What one sorting domain asks of a nanobody

The surface the binder covers is a sheet of strands edged by loops. Isoleucine, leucine, phenylalanine and valine make its middle greasy, asparagines lie among them, and the surrounding loops bring glycine, glutamine, lysine and aspartate. It belongs to a T9SS type A sorting domain-containing protein, and the binder is a nanobody, a single antibody domain that makes contact mainly through three loops, CDR1, CDR2 and CDR3. Structures and outcomes alike are computed by a prediction model; no experiment has confirmed them.

Target sequence: MRHLLVLFAIFTLSTGAWADPTALPFPVSVGGQQAAMTEQSTNIAYIANPVSSGAAMAVKDVKGQIIVNIFPGDDKGNAKPGAQPFILLFDAGSTKNLSDNMQGKSLPAGWYLANVVGGGNTSRIAFQVK

Starting binder sequence: QVQLVESGGGLVQAGGSLRLSCAASRSTDIILLMGWYRQAPGKQRELVADINIKGITDYADSVKGRFTIARDNAKNTAYLQMNSLKPEDTAVYYCNAYPNTPGYSFLWGQGTQVTVSS

Modelled complex:
């Protein structure tokens, strides 16, 4: 008995030479880990391993003020509807601890989506707090 | 739901002044950042000035000492005082705001023409 093997061709489109949608507008790290795009994510970069609730966020290559809006979410970059965000203001320098948010609360264990805003651009990252 | 209501543009002679206003109407959200970008014909949109919720400001080098940004948090309104205007300040000025929402997009105004004649 012969099995018919059906091959599905996956067509991928090259995005060309304009701004690479798989790259962040500017680099972001959390807990010493650089956020990076994955094969399965085209607009959100991931921190590979869980971080502590006191981990530092660092931002590079940005002019102007940096503001971070951190939403509880899932591992697919979806924000939890109705959840109150945690806010970081980088008043000086390029580094801020997650625990130094305006709400004065430690981030509970779980997944987060962070919008890192600076220089008129947003770097979107997802990370897990252990 | 949040809209930006812009006012204050127009035609002015070089050396003159204008004041732009931008109000985030119908908002109960905290507005984390407000500011202006400008775009002249054939140029990329550039930051002019912004101000965060703590009142900390930043300015483009080309406008430092001539422009002042301020905000009124009770009214969710930002103001850009533009003094000593030059012909090179001619552009469409876009207000923007970053609210405390799960979306990551800035809110943008429709733009206000500022024309500085020599």
């Amino acid at each position: 008995m012969r099995h018919l093997l059906v091959l599905f061709a996956i067509f991928t489109l090259s995005t060309g030479a304009w701004a690479d949608p798989t790259a962040l507008p500017f680099p972001v790290s959390v807990g010493g880990q650089q956020a990076a795009m994955t094969e399965q994510s085209t607009n959100i970069a991931y921190i590979a391993n869980p971080v502590s609730s006191g981990a530092a966020m660092a931002v590079k290559d940005v002019k102007g003020q940096i503001i971070v809006n951190i939403f509880p979410g899932d591992d697919k970059g979806n924000a939890k509807p109705g959840a109150q965000p945690f806010i970081l203001l980088f008043d000086a320098g390029s580094t801020k601890n997650l625990s130094d948010n305006m709400q004065g609360k430690s981030l509970p264990a779980g997944w987060y989506l962070a919008n890192v805003v600076g220089g008129g651009n947003t770097s979107r990252i997802a990370f897990q707090v252990k | 739901q949040v809209q930006l209501v812009e006012s204050g543009g127009g035609l002015v002679q070089a050396g003159g002044s204008l004041r732009l206003s931008c109000a985030a109407s119908r908002s109960t959200d905290i507005i984390l950042l407000m500011g202006w970008y400008r775009q002249a014909p054939g140029k990329q949109r550039e930051l002019v000035a912004d101000i965060n919720i703590k009142g900390i400001t930043d300015y483009a080098d080309s406008v430092k000492g001539r422009f002042t940004i301020a905000r009124d948090n009770a009214k969710n309104t930002a103001y850009l005082q533009m003094n000593s205007l030059k012909p090179e300040d001619t552009a469409v000025y876009y207000c923007n705001a970053y609210p405390n929402t799960p979306g990551y997009s800035f809110l943008w105004g429709q733009g206000t023409q500022v024309t500085v004649s020599s």

Numbering is sequential along each chain. In the starting model, the binder's Leu32 and Leu33 in CDR1 rest on the target's Ile67. In CDR2, Asp50 and Asn52 hydrogen-bond to the target's Gln65, while Lys54 forms a salt bridge with Asp91 and lies against Leu89. In CDR3, Tyr98 reaches Asn115 and Val117, Asn100 hydrogen-bonds to Asn69, and Pro102 covers Phe71. Each variant below is compared with the best design so far.

Q: What happens to affinity for the target when Leu32 to Ser and Thr101 to Ser are introduced together into the binder?

A: Predicted affinity falls, by a large margin, and neither edit is kept. Leu32 in CDR1 packs against the target's Ile67 and Ile87, while Thr101 in CDR3 only grazes Asn69 and Phe71. With both serines the model no longer settles on a binding arrangement, so there are no new contacts to read. Small, polar serine is probably a poor match for two isoleucines, but this pair cannot show which edit does the harm.

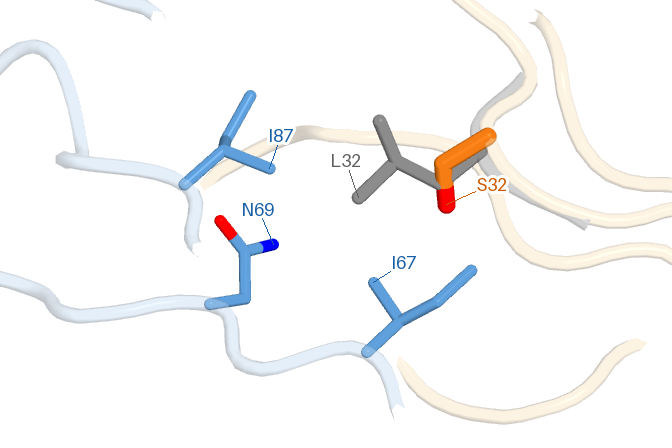
Leu32 to Ser, laid onto the earlier design's pose, with the old side chain in gray, the new one in orange and the target's Ile67, Asn69 and Ile87 in blue. The close-ups each come from a single predicted structure, whose polar contacts are dashed; the description keeps to bonds found in a majority of the models.

Q: True or false: relative to the best design so far, Asn52 to Tyr would favor binding to the target?

A: False; it is predicted to disfavor binding strongly, and Asn52 stays. This CDR2 residue hydrogen-bonds to the target's Gln65 and packs against it. The tyrosine variant gives no dependable complex, so its replacement contacts are unknown. A likely reason is that the bulky aromatic ring is a poor substitute for asparagine's compact amide.

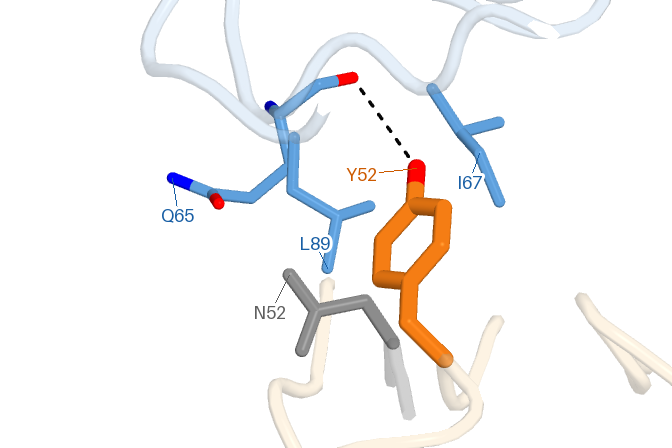
Asn52 to Tyr, shown with the target's Gln65, Ile67 and Leu89.

Q: For someone working through a panel of designs, does Asn100 to Val make the binder stick better to the target?

A: Yes, the prediction is improved binding, and the edit is carried forward. Asn100 in CDR3 hydrogen-bonds to the target's Asn69. Valine gives that bond up and makes only marginal contact with Ile87. A nonpolar side chain may suit the neighborhood of an isoleucine, but the listed contacts do not really explain the gain.

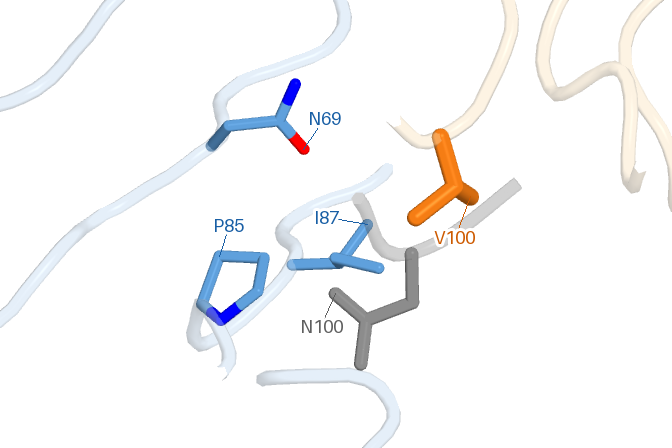
Asn100 to Val, shown with the target's Asn69, Pro85 and Ile87.

Q: Quick sanity check on Asn52 to Thr: gain, loss or wash?

A: A predicted loss, and a large one; the best design so far keeps Asn52. In that design Asn52 hydrogen-bonds to both Gln65 and Asp91 of the target and packs on Gln65. With threonine, the model finds no reliable way to dock the binder. Threonine is polar too, so polarity alone does not seem to be enough; the missing amide may be what matters.

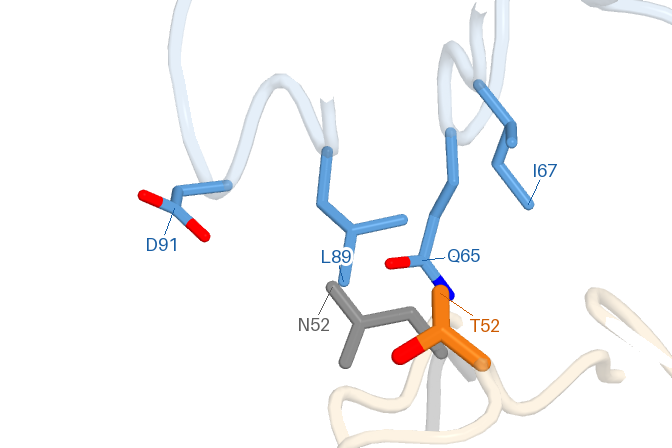
Asn52 to Thr, shown with the target's Gln65, Ile67, Leu89 and Asp91.

Q: True or false: Leu32 to Arg would cost the binder some of its binding to the target?

A: True, binding is predicted to be lost, and by a lot, so Leu32 remains. The leucine lies against the target's Ile67 and Ile87. Once arginine replaces it, the predicted complex becomes too uncertain to interpret. A positive charge is plausibly unwelcome against two greasy isoleucines, and here the edit stands alone, so the loss belongs to position 32.

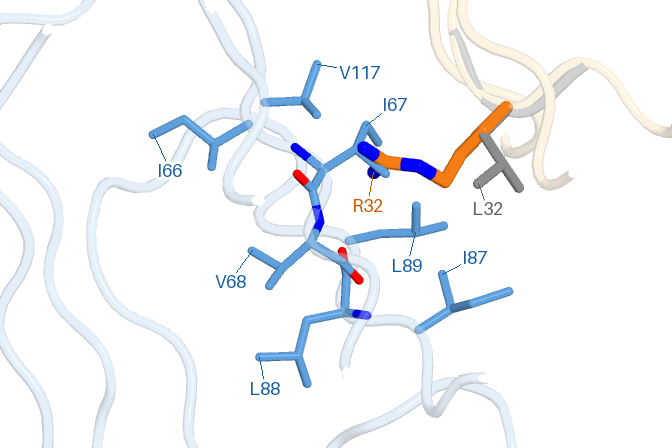
Leu32 to Arg, laid onto the earlier design's pose, with the target's Ile66, Ile67, Val68, Ile87, Leu88, Leu89 and Val117.

Q: What happens to affinity for the target when Asp58 to Tyr is introduced into the binder?

A: Predicted affinity rises, by a large margin, and Tyr58 joins the best design so far. Asp58, at the end of CDR2, makes only slight contact with the target's Gly64 and Gln65. Tyrosine packs against Lys63 and Gly64, and the backbone of Thr57 gains a hydrogen bond to Gln65. There are costs: Asp50 and the backbone of Ile56 lose their hydrogen bonds to Gln65, and Trp108 leaves Gly120. The broader aromatic contact probably outweighs them.

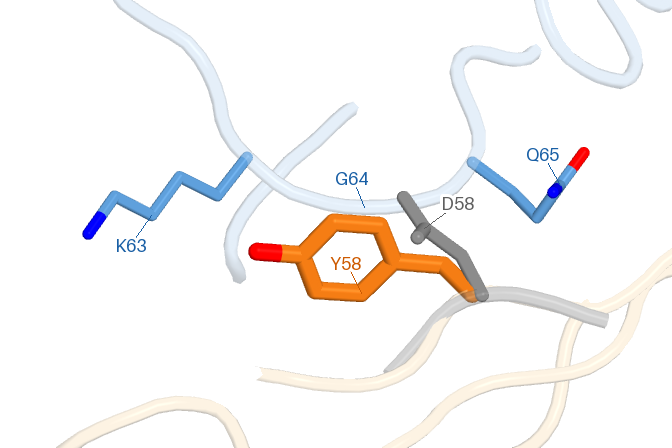
Asp58 to Tyr, shown with the target's Lys63, Gly64 and Gln65.

Q: True or false: relative to the best design so far, Asn52 to Leu would favor binding to the target?

A: False; it is predicted to disfavor binding, again by a large margin, and it is dropped. Asn52 is hydrogen-bonded to the target's Gln65 and Asp91 and packed on Gln65. The leucine variant yields no trustworthy complex. Leucine is about asparagine's size but cannot hydrogen-bond through its side chain, which probably matters beside two polar partners.

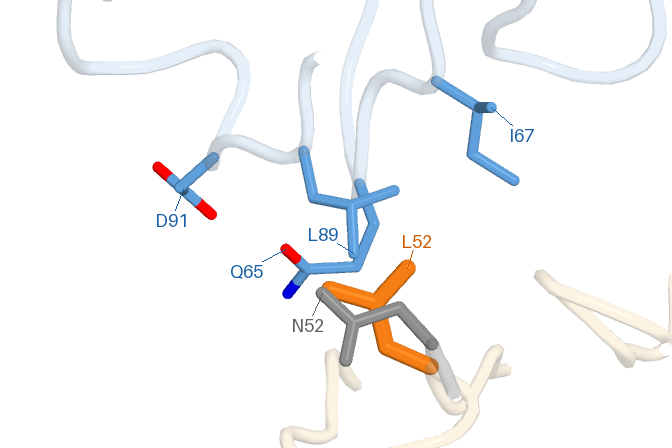
Asn52 to Leu, shown with the target's Gln65, Ile67, Leu89 and Asp91.

Q: Next in the panel, do Lys54 to Arg and Pro102 to Met together make the binder stick better to the target?

A: Yes, the pair is predicted to improve binding, and both edits are carried forward. In CDR2, Arg54 keeps what Lys54 had, packing on the target's Leu89 and a salt bridge with Asp91, though its charge lies near that of Lys96. In CDR3, Met102 still covers Phe71, but the backbone hydrogen bond to Asn115 disappears. The contacts show no clear source for the gain, and it cannot be assigned to either edit.

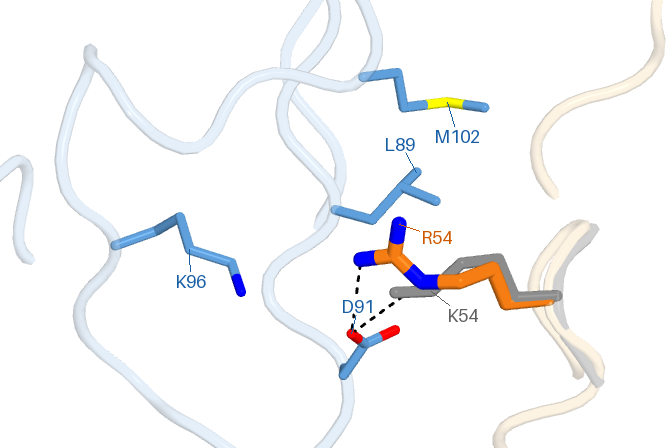
Lys54 to Arg, shown with the target's Leu89, Asp91, Lys96 and Met102.

Q: Quick sanity check on Leu32 to Met with Thr101 to Ile: gain, loss or wash?

A: A predicted loss, so both edits are left out. Met32 still packs on the target's Ile67 but trades Ile87 for Met102. Ile101 has no lasting contact, whereas the backbone of Thr101 hydrogen-bonds to Asn69. Elsewhere, Tyr98 loses Ile67 while the backbone of Ile56 gains a hydrogen bond to Gln65. The lost contacts may outweigh the gained ones, but the two edits cannot be separated.

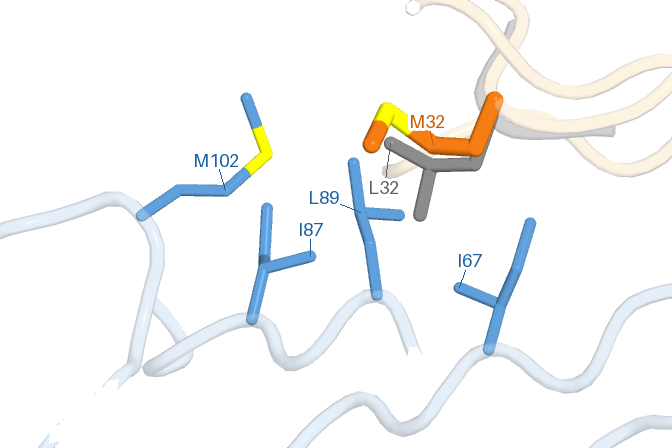
Leu32 to Met, shown with the target's Ile67, Ile87, Leu89 and Met102.

Q: True or false: Leu32 to Val with Asp50 to Leu would cost the binder some of its binding to the target?

A: True, a large loss of binding is predicted, and neither edit is kept. Leu32 packs on the target's Ile67 and Ile87; Asp50 in CDR2 packs on Gly64 and Gln65 and hydrogen-bonds to the backbone of Gln65. The double variant leaves the model without a dependable complex. Leucine's side chain cannot make Asp50's hydrogen bond, a plausible part of the problem, but the share of each edit is unknown.

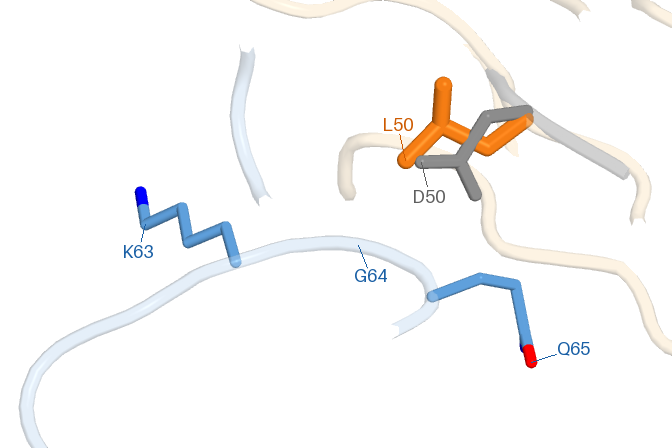
Asp50 to Leu, laid onto the earlier design's pose, with the target's Lys63, Gly64 and Gln65.

Q: What happens to affinity for the target when Arg54 to Gly is introduced into the binder?

A: Predicted affinity falls sharply, and Arg54 stays. The arginine packs on the target's Leu89 and pairs with Asp91; glycine holds on to nothing there. Asn52 also loses its hydrogen bond to Asp91, and Ile56 its packing on the same residue, while Tyr104 gains contact with Asn115. The likeliest reason is that glycine has no side chain to offer, neither length nor charge.

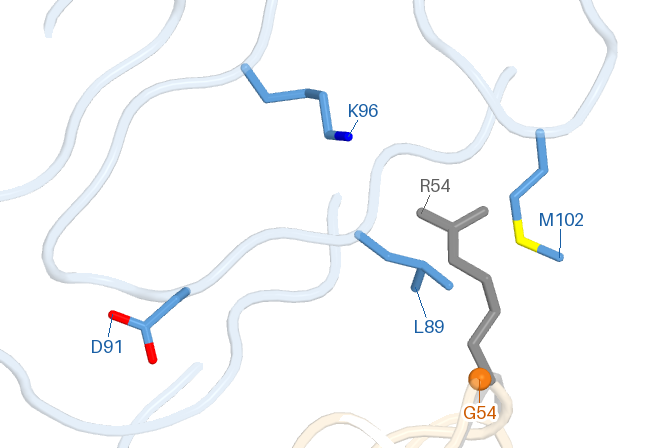
Arg54 to Gly, shown with the target's Leu89, Asp91, Lys96 and Met102.

Q: True or false: relative to the best design so far, Tyr98 to Trp would favor binding to the target?

A: False; it is predicted to disfavor binding by a wide margin, and Tyr98 is retained. Tyr98 in CDR3 packs on the target's Ile67 and Val117, and tryptophan keeps only Val117. The whole binder shifts: Leu47 leaves Lys63, and both Asn52 and Arg54 lose their links to Asp91. Tryptophan may simply be too large for this spot.

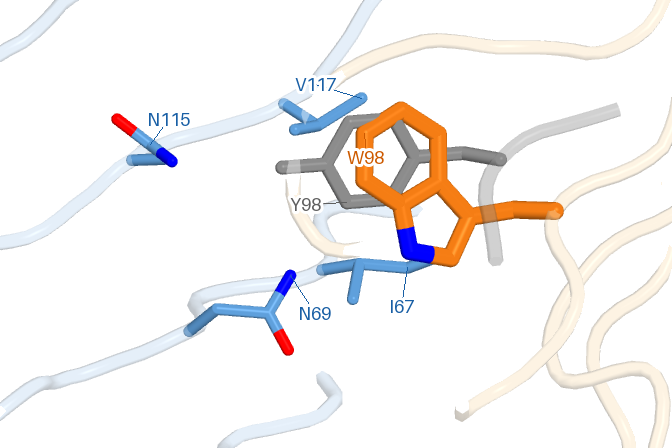
Tyr98 to Trp, shown with the target's Ile67, Asn69, Asn115 and Val117.

Q: Another from the panel: does Ile56 to Asn make the binder stick better to the target?

A: No, predicted binding stays roughly where it was, and the best design so far keeps Ile56. This CDR2 isoleucine packs on the target's Gln65 and Asp91. Asparagine gives up Gln65 but stays against Asp91 and adds a hydrogen bond to it. One contact exchanged for another of a different kind is a reasonable explanation for the balance.

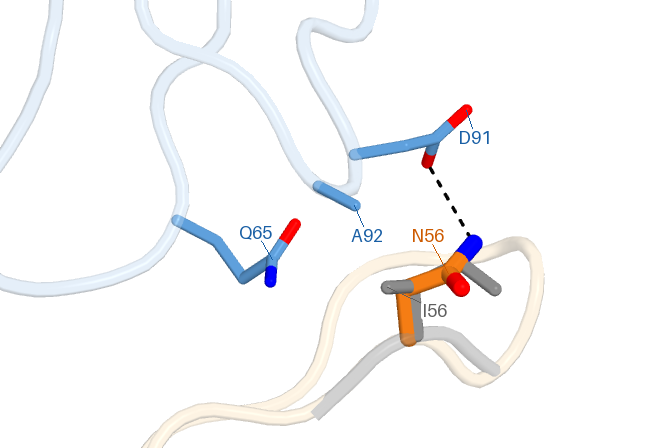
Ile56 to Asn, shown with the target's Gln65, Asp91 and Ala92.

Q: Quick sanity check on Arg54 to Ser with Thr101 to Asn: gain, loss or wash?

A: A large predicted loss, and both edits are rejected. Ser54 just brushes the target's Leu89 and has no salt bridge with Asp91. At position 101, the backbone hydrogen bond to Asn69 goes. Asn52 and Ile56 also lose their contacts with Asp91. Serine is short and uncharged, which probably hurts at position 54, though the pair leaves the contribution of position 101 open.

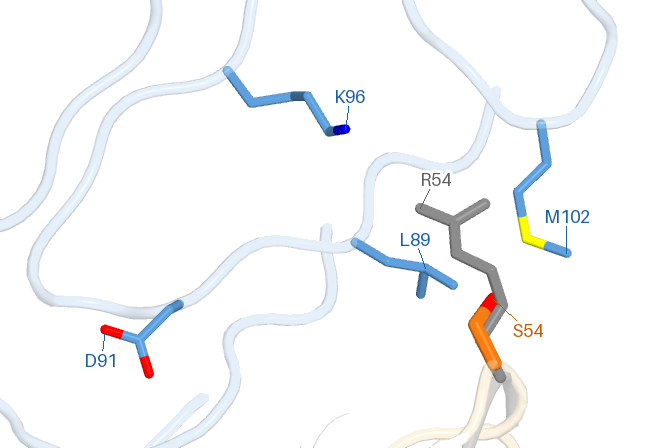
Arg54 to Ser, shown with the target's Leu89, Asp91, Lys96 and Met102.

Q: True or false: Asn96 to His with Met102 to Trp would cost the binder some of its binding to the target?

A: True, some binding is predicted to be lost, and the edits are not adopted. Asn96 in CDR3 has only a faint contact with the target's Gly120, and histidine has none that lasts. Met102 packs on Phe71, but Trp102 scarcely meets it. A new backbone hydrogen bond from Ile56 to Gln65 does not make up the difference. Weaker cover over Phe71 may contribute, but the two edits are not separated.

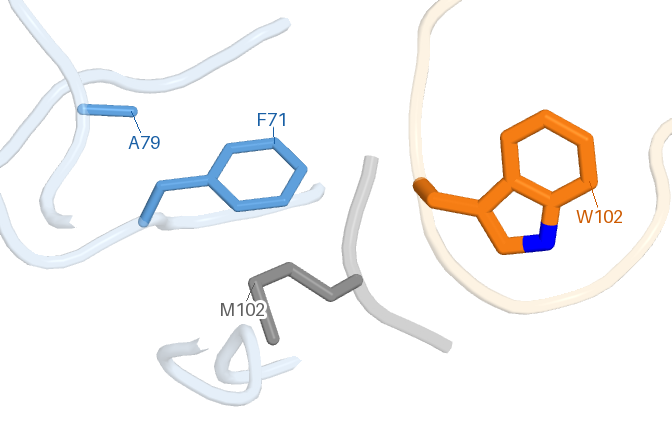
Met102 to Trp, shown with the target's Phe71 and Ala79.

Q: What happens to affinity for the target when Tyr58 to Trp is introduced into the binder?

A: Predicted affinity falls by a large margin, and Tyr58 stays. Tryptophan packs on the target's Lys63 and Gly64 just as tyrosine does. The damage appears elsewhere in CDR2, where Asn52 loses its hydrogen bond to Asp91 and Arg54 its salt bridge with it. Perhaps the larger ring disturbs how the loop sits.

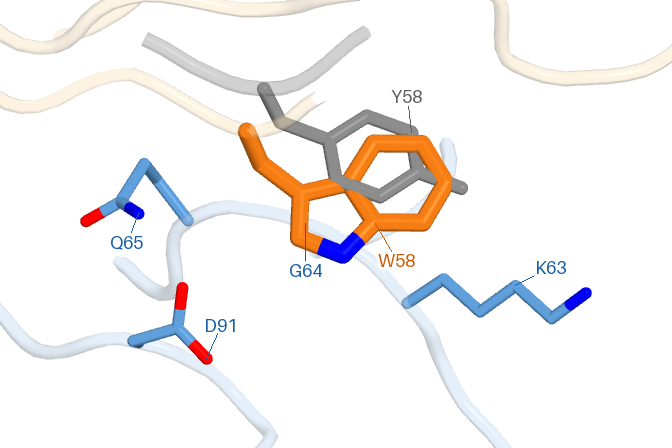
Tyr58 to Trp, shown with the target's Lys63, Gly64, Gln65 and Asp91.

Q: True or false: relative to the best design so far, Asp50 to Asn would favor binding to the target?

A: False; it is predicted to disfavor binding strongly, and Asp50 is kept. Asparagine still hydrogen-bonds to the backbone of the target's Gln65 and packs on that residue, but it loses Gly64. Farther off, Leu47 leaves Lys63, and Asn52 and Arg54 let go of Asp91. The two side chains are nearly the same size, so the missing negative charge is the likely cause.

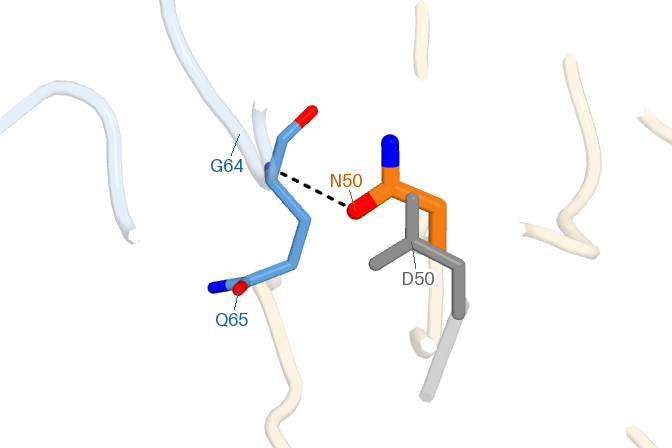
Asp50 to Asn, shown with the target's Gly64 and Gln65.

The overall best is the design carrying Asn100 to Val, Asp58 to Tyr, Lys54 to Arg and Pro102 to Met. It is predicted to bind far better than the start, in a confidently modelled complex.

Final binder sequence: QVQLVESGGGLVQAGGSLRLSCAASRSTDIILLMGWYRQAPGKQRELVADINIRGITYYADSVKGRFTIARDNAKNTAYLQMNSLKPEDTAVYYCNAYPVTMGYSFLWGQGTQVTVSS

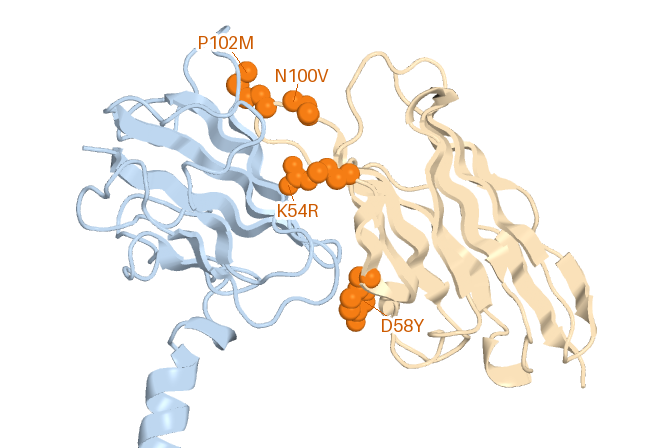
The whole final complex, with the target in pale blue, the binder in pale orange and the side chains that differ from the start as orange spheres.

Q: What does this target want from a binder?

A: The predictions favor a greasy CDR1 anchor and a CDR2 of exact polar and charged contacts. At position 32, leucine suits the target's Ile67 and Ile87; arginine alone is heavily penalized, and serine, methionine and valine each appear only in losing pairs. At position 52, keep asparagine for Gln65 and Asp91, since tyrosine, threonine and leucine all fail badly. At position 50, keep aspartate; even asparagine is costly.

Position 54 favors a long, positive side chain that reaches Leu89 and Asp91. Glycine is strongly disfavored, and serine falls in a losing pair; whether arginine beats lysine is unresolved. Position 58 favors tyrosine over both aspartate and tryptophan, and position 98 favors tyrosine over tryptophan. Position 56 is more tolerant, accepting isoleucine or asparagine.

In CDR3, valine is preferred to asparagine at position 100, for reasons the contacts leave unclear. Methionine at 102 covers Phe71 and belongs to a winning pair, while tryptophan there belongs to a losing one, so its advantage is tentative. Threonine at 101 offers a backbone hydrogen bond to Asn69, but its replacements were never tried alone. Above all, avoid edits that loosen the hold on Asp91: the variants in which both Asn52 and Arg54 lose it are all predicted to bind far worse.